Client: The target is an archaeal cyclic-phosphate processing Receiver domain-containing protein: MKIYLDDTRTCPQGWTLVMSAELAIDMLKQGAVDTISLDHDLGKNKKTGYDVVKWIEKEVATKGFIPPVIKVHTKNPVGRDNILAAIKNIKRLQEN

The starting nanobody, numbered sequentially, is: EVQLVESGGGLVQAGGSLRLSCVASGIIISLYTMAWYRQPPGNERDWVATIQEDNTAYADSVKGRFTVSRDNAKNTLYLQMNSLEPEDTATYYCWDDKRKIWGQGTLVTVSS

This is the structural model for those sequences.
């Protein structure tokens, strides 16, 4: 399944809208996610798309988790840079 | 105020079927991502199924046996559970992913 992590109702055709980091992580744990596209901001005082990619990075590093294809659609420039850095780390970890 | 109320749980023999309902009030469930979770006795809550519009996903342990659906006219989420096993014994919860709200839960007991 291709999931679009965003707390709004705007979602591209062919994607499934997931609105919380928590549900995204729970689905990832079960291998239900082939591709994820991340927004950073998911609401005030809520976990972010960065929290999701850091969870993925941790599971790849510690448990050999096979990550989905990870894309980024956030317009938050700091969040985007942080998520992209985590993606690079995940790719490096997969090579080991 | 947003509320989610599950029903349809009970005692069932292994191999049997149940349909759970989650009636929502204060929201229109067709606009949001909804999920079912379950909490086996003495264990953590586990994800079971997700529905968003016509898109569905299932945990591996329930694929082919469970079907999530909804009736938008009744503002109700369903979980059809077939070929039940003792390992499916749990309290089942519905989840509103936008508001991060749980229902009260409905107990399903599957006897051998």
């Amino acid at each position: 399944m291709k999931i679009y992590l965003d707390d709004t109702r705007t979602c591209p055709q062919g994607w499934t809208l997931v609105m919380s980091a928590e549900l995204a992580i729970d689905m990832l744990k079960q291998g239900a996610v082939d591709t994820i596209s991340l927004d950073h901001d998911l609401g005030k005082n809520k976990k972010t798309g960065y929290d999701v990619v850091k969870w993925i990075e941790k599971e790849v590093a510690t448990k050999g988790f096979i990550p989905p294809v990870i894309k980024v659609h956030t317009k938050n420039p700091v969040g985007r840079d942080n998520i992209l850095a985590a993606i690079k780390n995940i790719k490096r970890l997969q090579e080991n | 105020e947003v509320q989610l109320v599950e029903s349809g749980g009970g005692l069932v023999q292994a191999g049997g079927s149940l349909r759970l309902s989650c009636v929502a009030s204060g929201i229109i469930i067709s606009l949001y991502t909804m999920a079912w979770y379950r909490q086996p006795p003495g264990n953590e809550r586990d994800w079971v199924a997700t529905i968003q519009e016509d898109n569905t996903a299932y945990a591996d342990s329930v694929k082919g046996r469970f079907t999530v659906s909804r009736d938008n006219a009744k503002n109700t989420l369903y979980l059809q559970m077939n070929s039940l096993e003792p390992e499916d014994t749990a309290t089942y919860y519905c989840w509103d992913d936008k508001r991060k709200i749980w229902g009260q839960g409905t107990l399903v007991t599957v006897s051998s």

Consultant: Every structure and binding verdict here comes from computation rather than measurement.

Client: What happens with binder swaps Gln52 to His and Ala57 to Val?

Consultant: The modelled interface improves, making this variant the current lead. Both positions are in CDR2. Val57 keeps alanine's contact with target Met1 and also reaches Met27, so a larger nonpolar group may suit these methionines. His52 stays against target Leu17 but loses glutamine's hydrogen bond to its backbone and the Thr16 contact. Binder Asn55 shifts its hydrogen bond from target Thr16 to the Trp15 backbone. Neither swap can be credited alone.

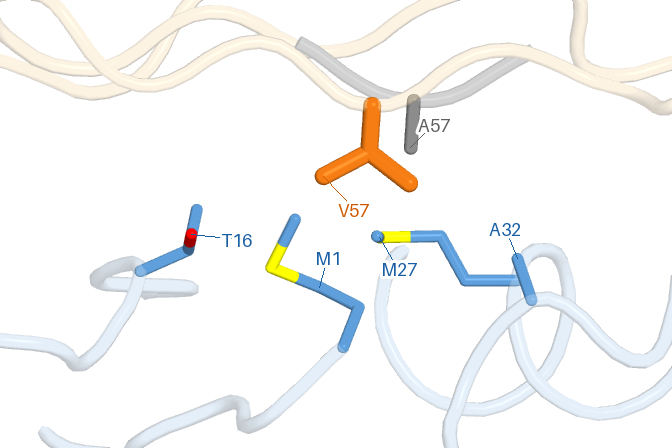
Binder Ala57 to Val near target Met1, Thr16 and Met27, with the old side chain gray, the new one orange and target residues blue. Only one of the repeated predictions is pictured each time, with dashes for its possible hydrogen bonds; the text counts only contacts that most of the models share.

Client: What about Tyr32 to Ser, Thr50 to Ser and His52 to Ser?

Consultant: That variant falls far behind in the prediction. In the current lead, Tyr32 in CDR1 rests against target Arg9 and Met19, while Thr50 and His52 meet target Met27 and Leu17, respectively. Serines may be too small to cover that surface, but there is no reliable placement to show their contacts.

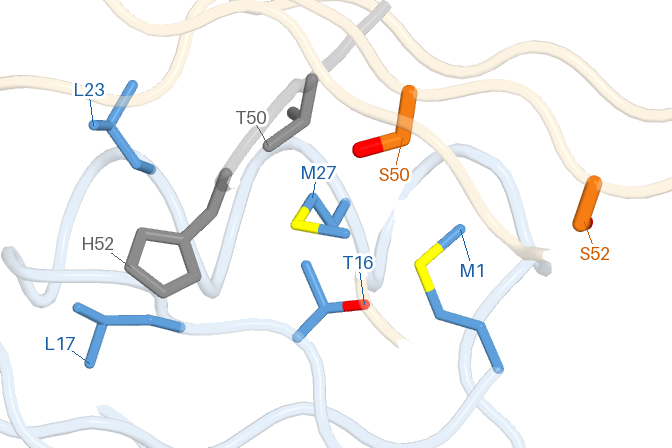
Binder Thr50 to Ser and His52 to Ser near target Leu17, Leu23 and Met27.

Client: And Thr33 to Ser, Arg99 to His and Lys100 to Leu?

Consultant: These are predicted to be advantageous together, and all carry forward. In CDR3, Lys100 forms a salt bridge with target Glu22 but sits near the positive Lys46. Leucine gives up the bridge while still touching Lys46, plausibly easing repulsion, and the backbone of binder Lys98 gains a hydrogen bond to that same lysine. Ser33 preserves the bond to target Leu17's backbone, with less packing. Neither residue at binder position 99 makes lasting contact.

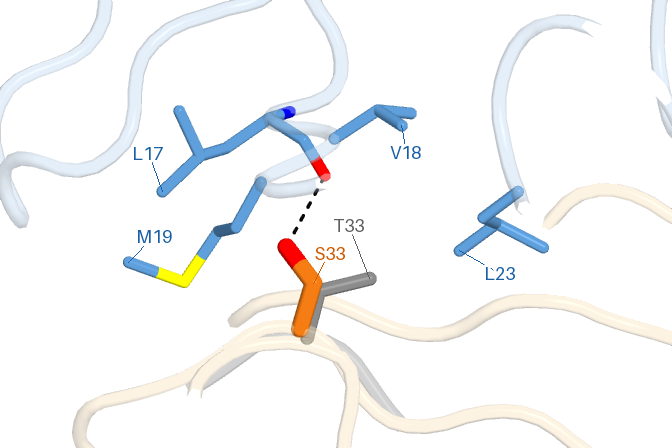
Binder Thr33 to Ser near target Leu17 and Met19.

Client: How do Tyr32 to Trp, Ser33 to Glu and Val57 to Ala fare?

Consultant: They are expected to hurt badly. The variant's position is uncertain, so only the old contacts offer clues. Glutamate puts a long, charged group where a small hydroxyl bonds to target Leu17's backbone. Tryptophan might crowd target Arg9 and Met19, and alanine probably gives up valine's reach to Met27.

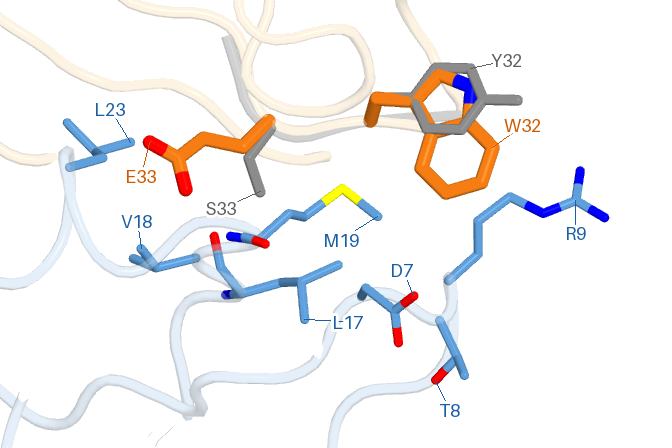
Binder Ser33 to Glu and Tyr32 to Trp, overlaid on the earlier pose near target Arg9, Leu17 and Met19.

Client: What about Trp95 to Phe, Asp97 to Ser, Lys98 to Asn and Leu100 to His?

Consultant: This CDR3 variant scores far below the current lead and has no dependable docking. Asp97 normally hydrogen-bonds to the target loop at Met19 and Ser20, and binder Lys98 forms a salt bridge with target Asp7. Shorter, neutral replacements probably undo that network. Binder Leu100's contact with target Lys46 may suffer too, whereas Trp95 only grazes the target to begin with.

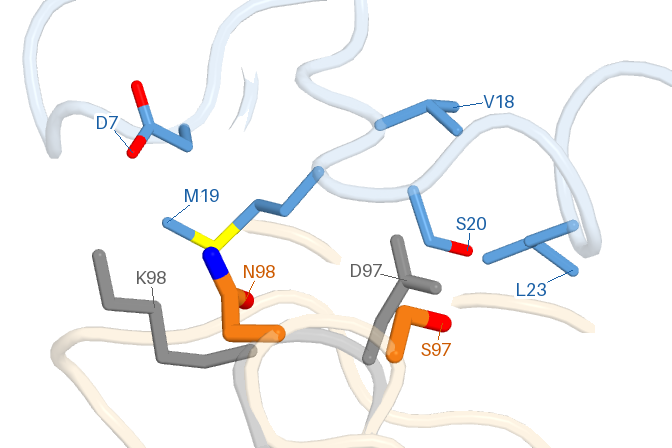
Binder Asp97 to Ser and Lys98 to Asn, overlaid on the earlier pose near target Asp7, Met19 and Ser20.

Client: And Leu31 to Ile, Ser33 to Gly and Asp97 to Ser?

Consultant: The combination is predicted to be severely damaging, leaving no trustworthy arrangement. Glycine removes the hydroxyl facing the target strand at Leu17, and serine may not reproduce aspartate's bonds to the adjoining loop. Binder Leu31 only brushes target Arg9, making it a less likely cause.

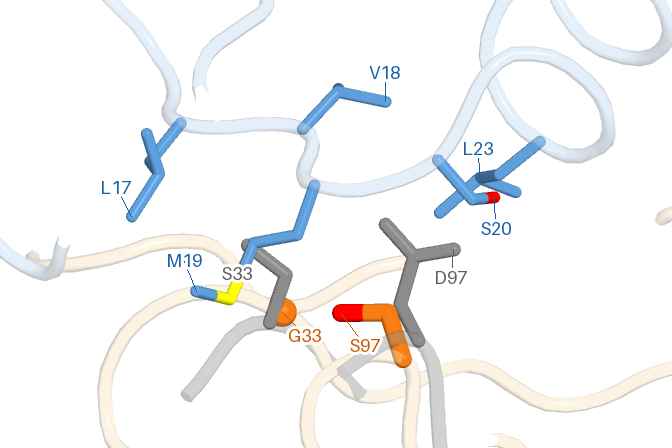
Binder Asp97 to Ser and Ser33 to Gly, overlaid on the earlier pose near target Leu17, Met19 and Ser20.

Client: What comes of Tyr32 to His, Val57 to Pro, Lys98 to Arg and Leu100 to Phe?

Consultant: The modelled interface deteriorates sharply, and the new contacts cannot be assigned. Arginine keeps the charge but may not match lysine's fit to target Asp7. Proline could distort CDR2 beside target Met1 and Met27, while the other swaps change the shapes facing Met19 and Lys46. Any could contribute.

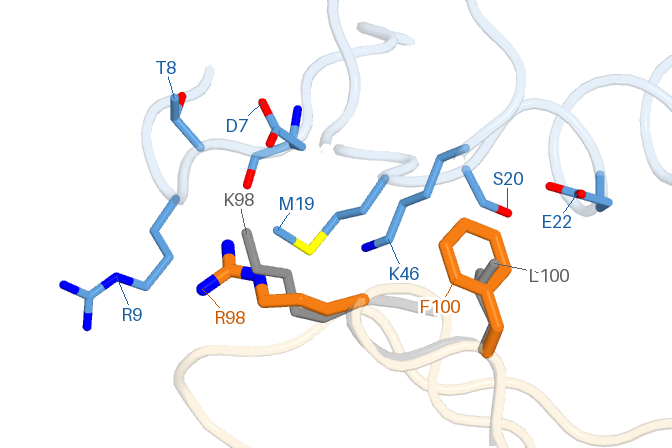
Binder Lys98 to Arg and Leu100 to Phe, overlaid on the earlier pose near target Asp7, Met19 and Lys46.

Client: How about Leu31 to Gly, Thr50 to Ile and Asp97 to Val?

Consultant: They come out far behind in the prediction, with no settled binding mode. Valine's side chain cannot make aspartate's hydrogen bonds to target Met19 and Ser20, a likely cost. The effects of a more flexible CDR1 and of extra bulk beside target Met27 cannot be separated from it.

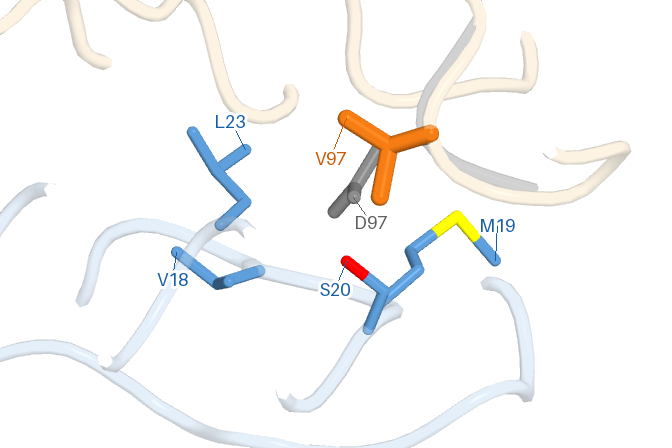
Binder Asp97 to Val, overlaid on the earlier pose near target Met19, Ser20 and Leu23.

Client: And Ile28 to Asp with Asn55 to Ala?

Consultant: The pair is predicted to be tolerated, about level with the current lead, and is not carried forward. Binder position 28 has no persistent contact either way. Ala55 loses asparagine's hydrogen bond to target Trp15's backbone and merely skims Trp15 and Thr16, suggesting that this bond contributes little.

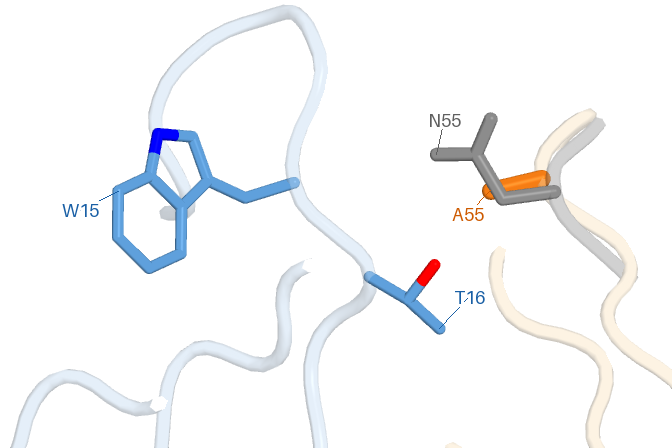
Binder Asn55 to Ala near target Trp15 and Thr16.

Client: What about Ile29 to Val, Leu31 to Phe, Ser33 to Thr and Thr50 to Val?

Consultant: Together they are expected to help, and this variant becomes the current lead. Val50 replaces threonine's hydroxyl with a methyl and touches Leu23 as well as Met27, a plausible match for this nonpolar face of the target helix. Phe31 lies against target Arg9, which leucine hardly reaches, and aromatic rings often pair well with arginine. The restored Thr33 keeps the bond to target Leu17, while binder position 29 stays out of the interface. In the framework, Asp46 and Trp47 gain hydrogen bonds to target Gln30 and the Asp26 backbone, respectively. No single swap is isolated.

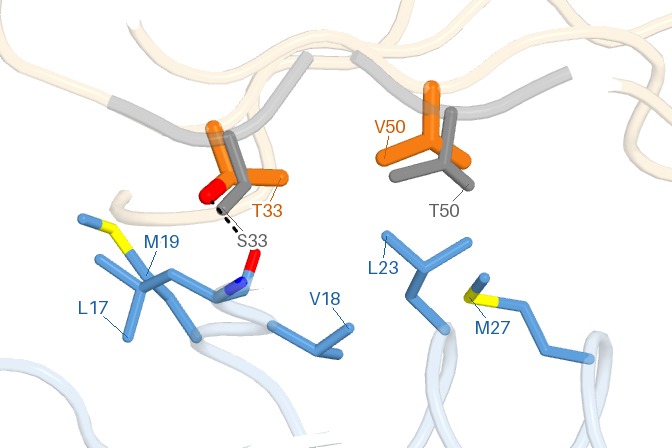
Binder Ser33 to Thr and Thr50 to Val near target Leu17, Met19, Leu23 and Met27.

Client: How do Phe31 to Leu, Val57 to Thr and Asp97 to Asn compare?

Consultant: They score far below the current lead. Yet Asn97 keeps aspartate's contacts, and Leu31 still meets target Arg9. Thr57 loses target Thr16, and binder Asp46 loses its bond to target Gln30, amid other packing gains and losses. These shifts hardly explain so large a drop. Aspartate's negative charge may matter, though the accompanying swaps leave that unproven.

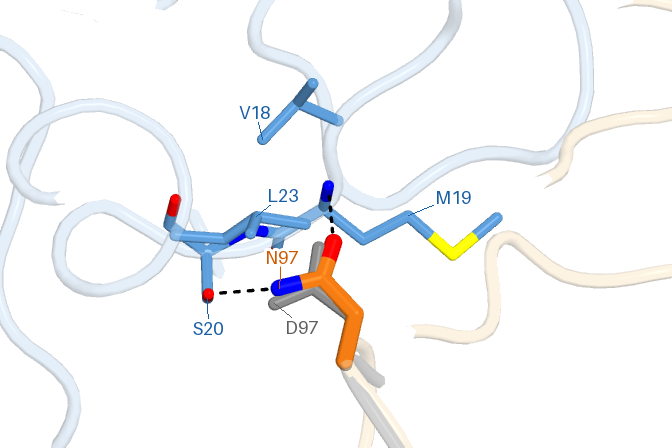
Binder Asp97 to Asn near target Met19, Ser20 and Leu23.

Client: And Phe31 to Ile with Ala59 to Glu?

Consultant: That pair comes out behind in the prediction. Ile31 still touches target Arg9, but binder His52 loses a hydrogen bond it makes to that arginine's backbone in the current lead. Binder position 59 only grazes target Gln30 either way. The ring may seat this region better, although a cost from the added charge remains possible.

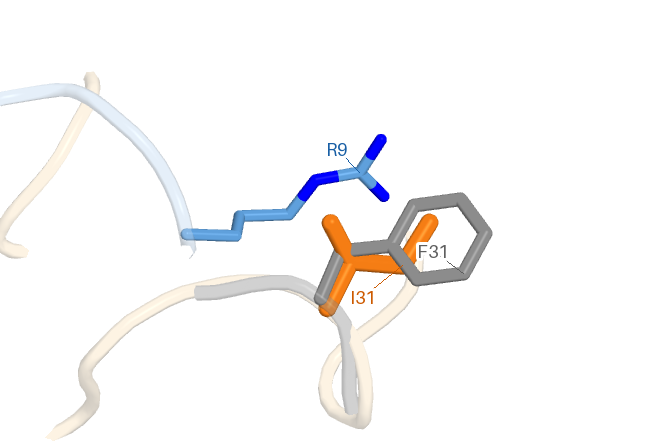
Binder Phe31 to Ile beside target Arg9.

Client: What happens with Phe31 to Leu, Thr33 to Ile, Asn55 to Phe and Asp97 to Gly?

Consultant: Heavy damage is predicted, and the nanobody cannot be placed reliably. Ile33 and Gly97 lack the polar side chains that bond to target Leu17, Met19 and Ser20, which could explain it. The variant also removes the ring beside target Arg9 and adds one near Trp15, where asparagine makes only light contact.

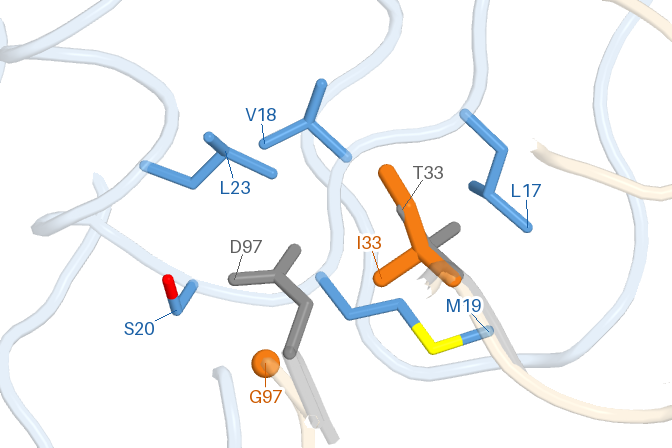
Binder Asp97 to Gly and Thr33 to Ile, overlaid on the earlier pose near target Leu17, Met19 and Ser20.

Client: What about Val57 to Asp and Asp97 to Glu?

Consultant: The modelled interface deteriorates greatly, leaving its geometry uncertain. Glu97 retains the charge, but its extra length may misalign the bonds to target Met19 and Ser20. Asp57 introduces a charge where valine nestles against target Met1 and Thr16. Either could be responsible.

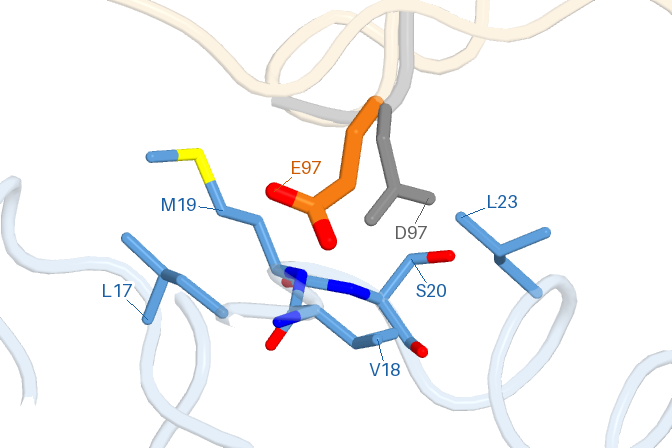
Binder Asp97 to Glu, overlaid on the earlier pose near target Met19, Ser20 and Leu23.

Client: And Tyr32 to Arg with Leu100 to Ala?

Consultant: These are expected to hurt substantially. Arg32 scarcely reaches target Met19, which tyrosine covers, and Ala100 loses leucine's contact with target Lys46. Binder Lys98 also loses its salt bridge and hydrogen bond to target Asp7, and binder His52 its bond to target Arg9. The lost packing may be what holds those polar groups in place.

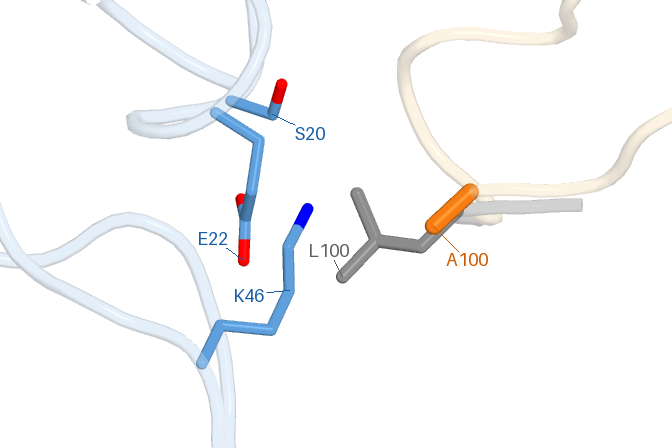
Binder Leu100 to Ala near target Ser20, Glu22 and Lys46.

Client: How about Phe31 to Met, Tyr32 to Asn, Thr33 to Asn and Asp97 to Ile?

Consultant: The prediction puts this variant far behind, without a credible docked structure. CDR1 loses the rings that meet target Arg9 and Met19, along with the hydroxyl facing Leu17. Isoleucine's side chain cannot bond to the target loop as aspartate does, so several losses probably add up.

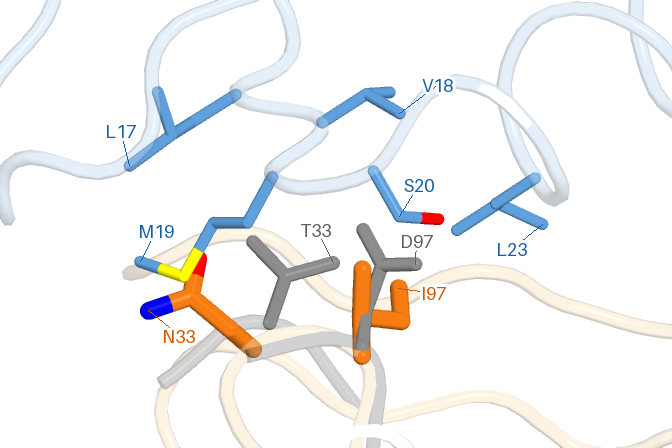
Binder Asp97 to Ile and Thr33 to Asn, overlaid on the earlier pose near target Leu17, Met19 and Ser20.

Client: Which design is best overall?

Consultant: It carries Ile29 to Val, Leu31 to Phe, Thr50 to Val, Gln52 to His, Ala57 to Val, Arg99 to His and Lys100 to Leu. It scores far above the start, with a confidently predicted interface.

Its sequence is: EVQLVESGGGLVQAGGSLRLSCVASGIIVSFYTMAWYRQPPGNERDWVAVIHEDNTVYADSVKGRFTVSRDNAKNTLYLQMNSLEPEDTATYYCWDDKHLIWGQGTLVTVSS

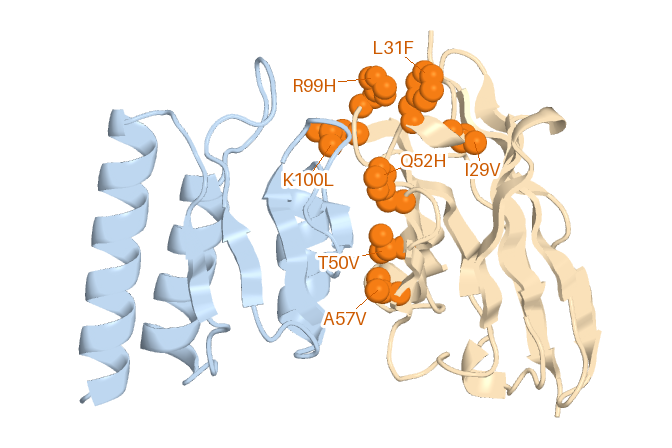
The whole final complex, with the target pale blue, the binder pale orange and side chains that differ from the start as orange spheres.

Client: What does this target want from a binder?

Consultant: The predictions favor well-fitted polar groups along the target's backbone: binder Asp97 at target Met19 and Ser20, threonine or serine at binder position 33 facing target Leu17, and binder Lys98 pairing with target Asp7.

Around these, they favor aromatic Phe31 and Tyr32 against target Arg9 and Met19, with binder His52 reaching target Arg9 and Leu17. Compact, nonpolar Val50 and Val57 suit the target's Leu23, Met27 and Met1, and uncharged Leu100 suits its Lys46. Framework Tyr37, Asp46 and Trp47 hold the target helix around Asp26 and Gln30.

They argue against replacing binder Asp97 or Tyr32, since every such variant falls far behind, though always with other swaps present. They also discourage shrinking the packing side chains or placing acidic residues at binder positions 33 and 57.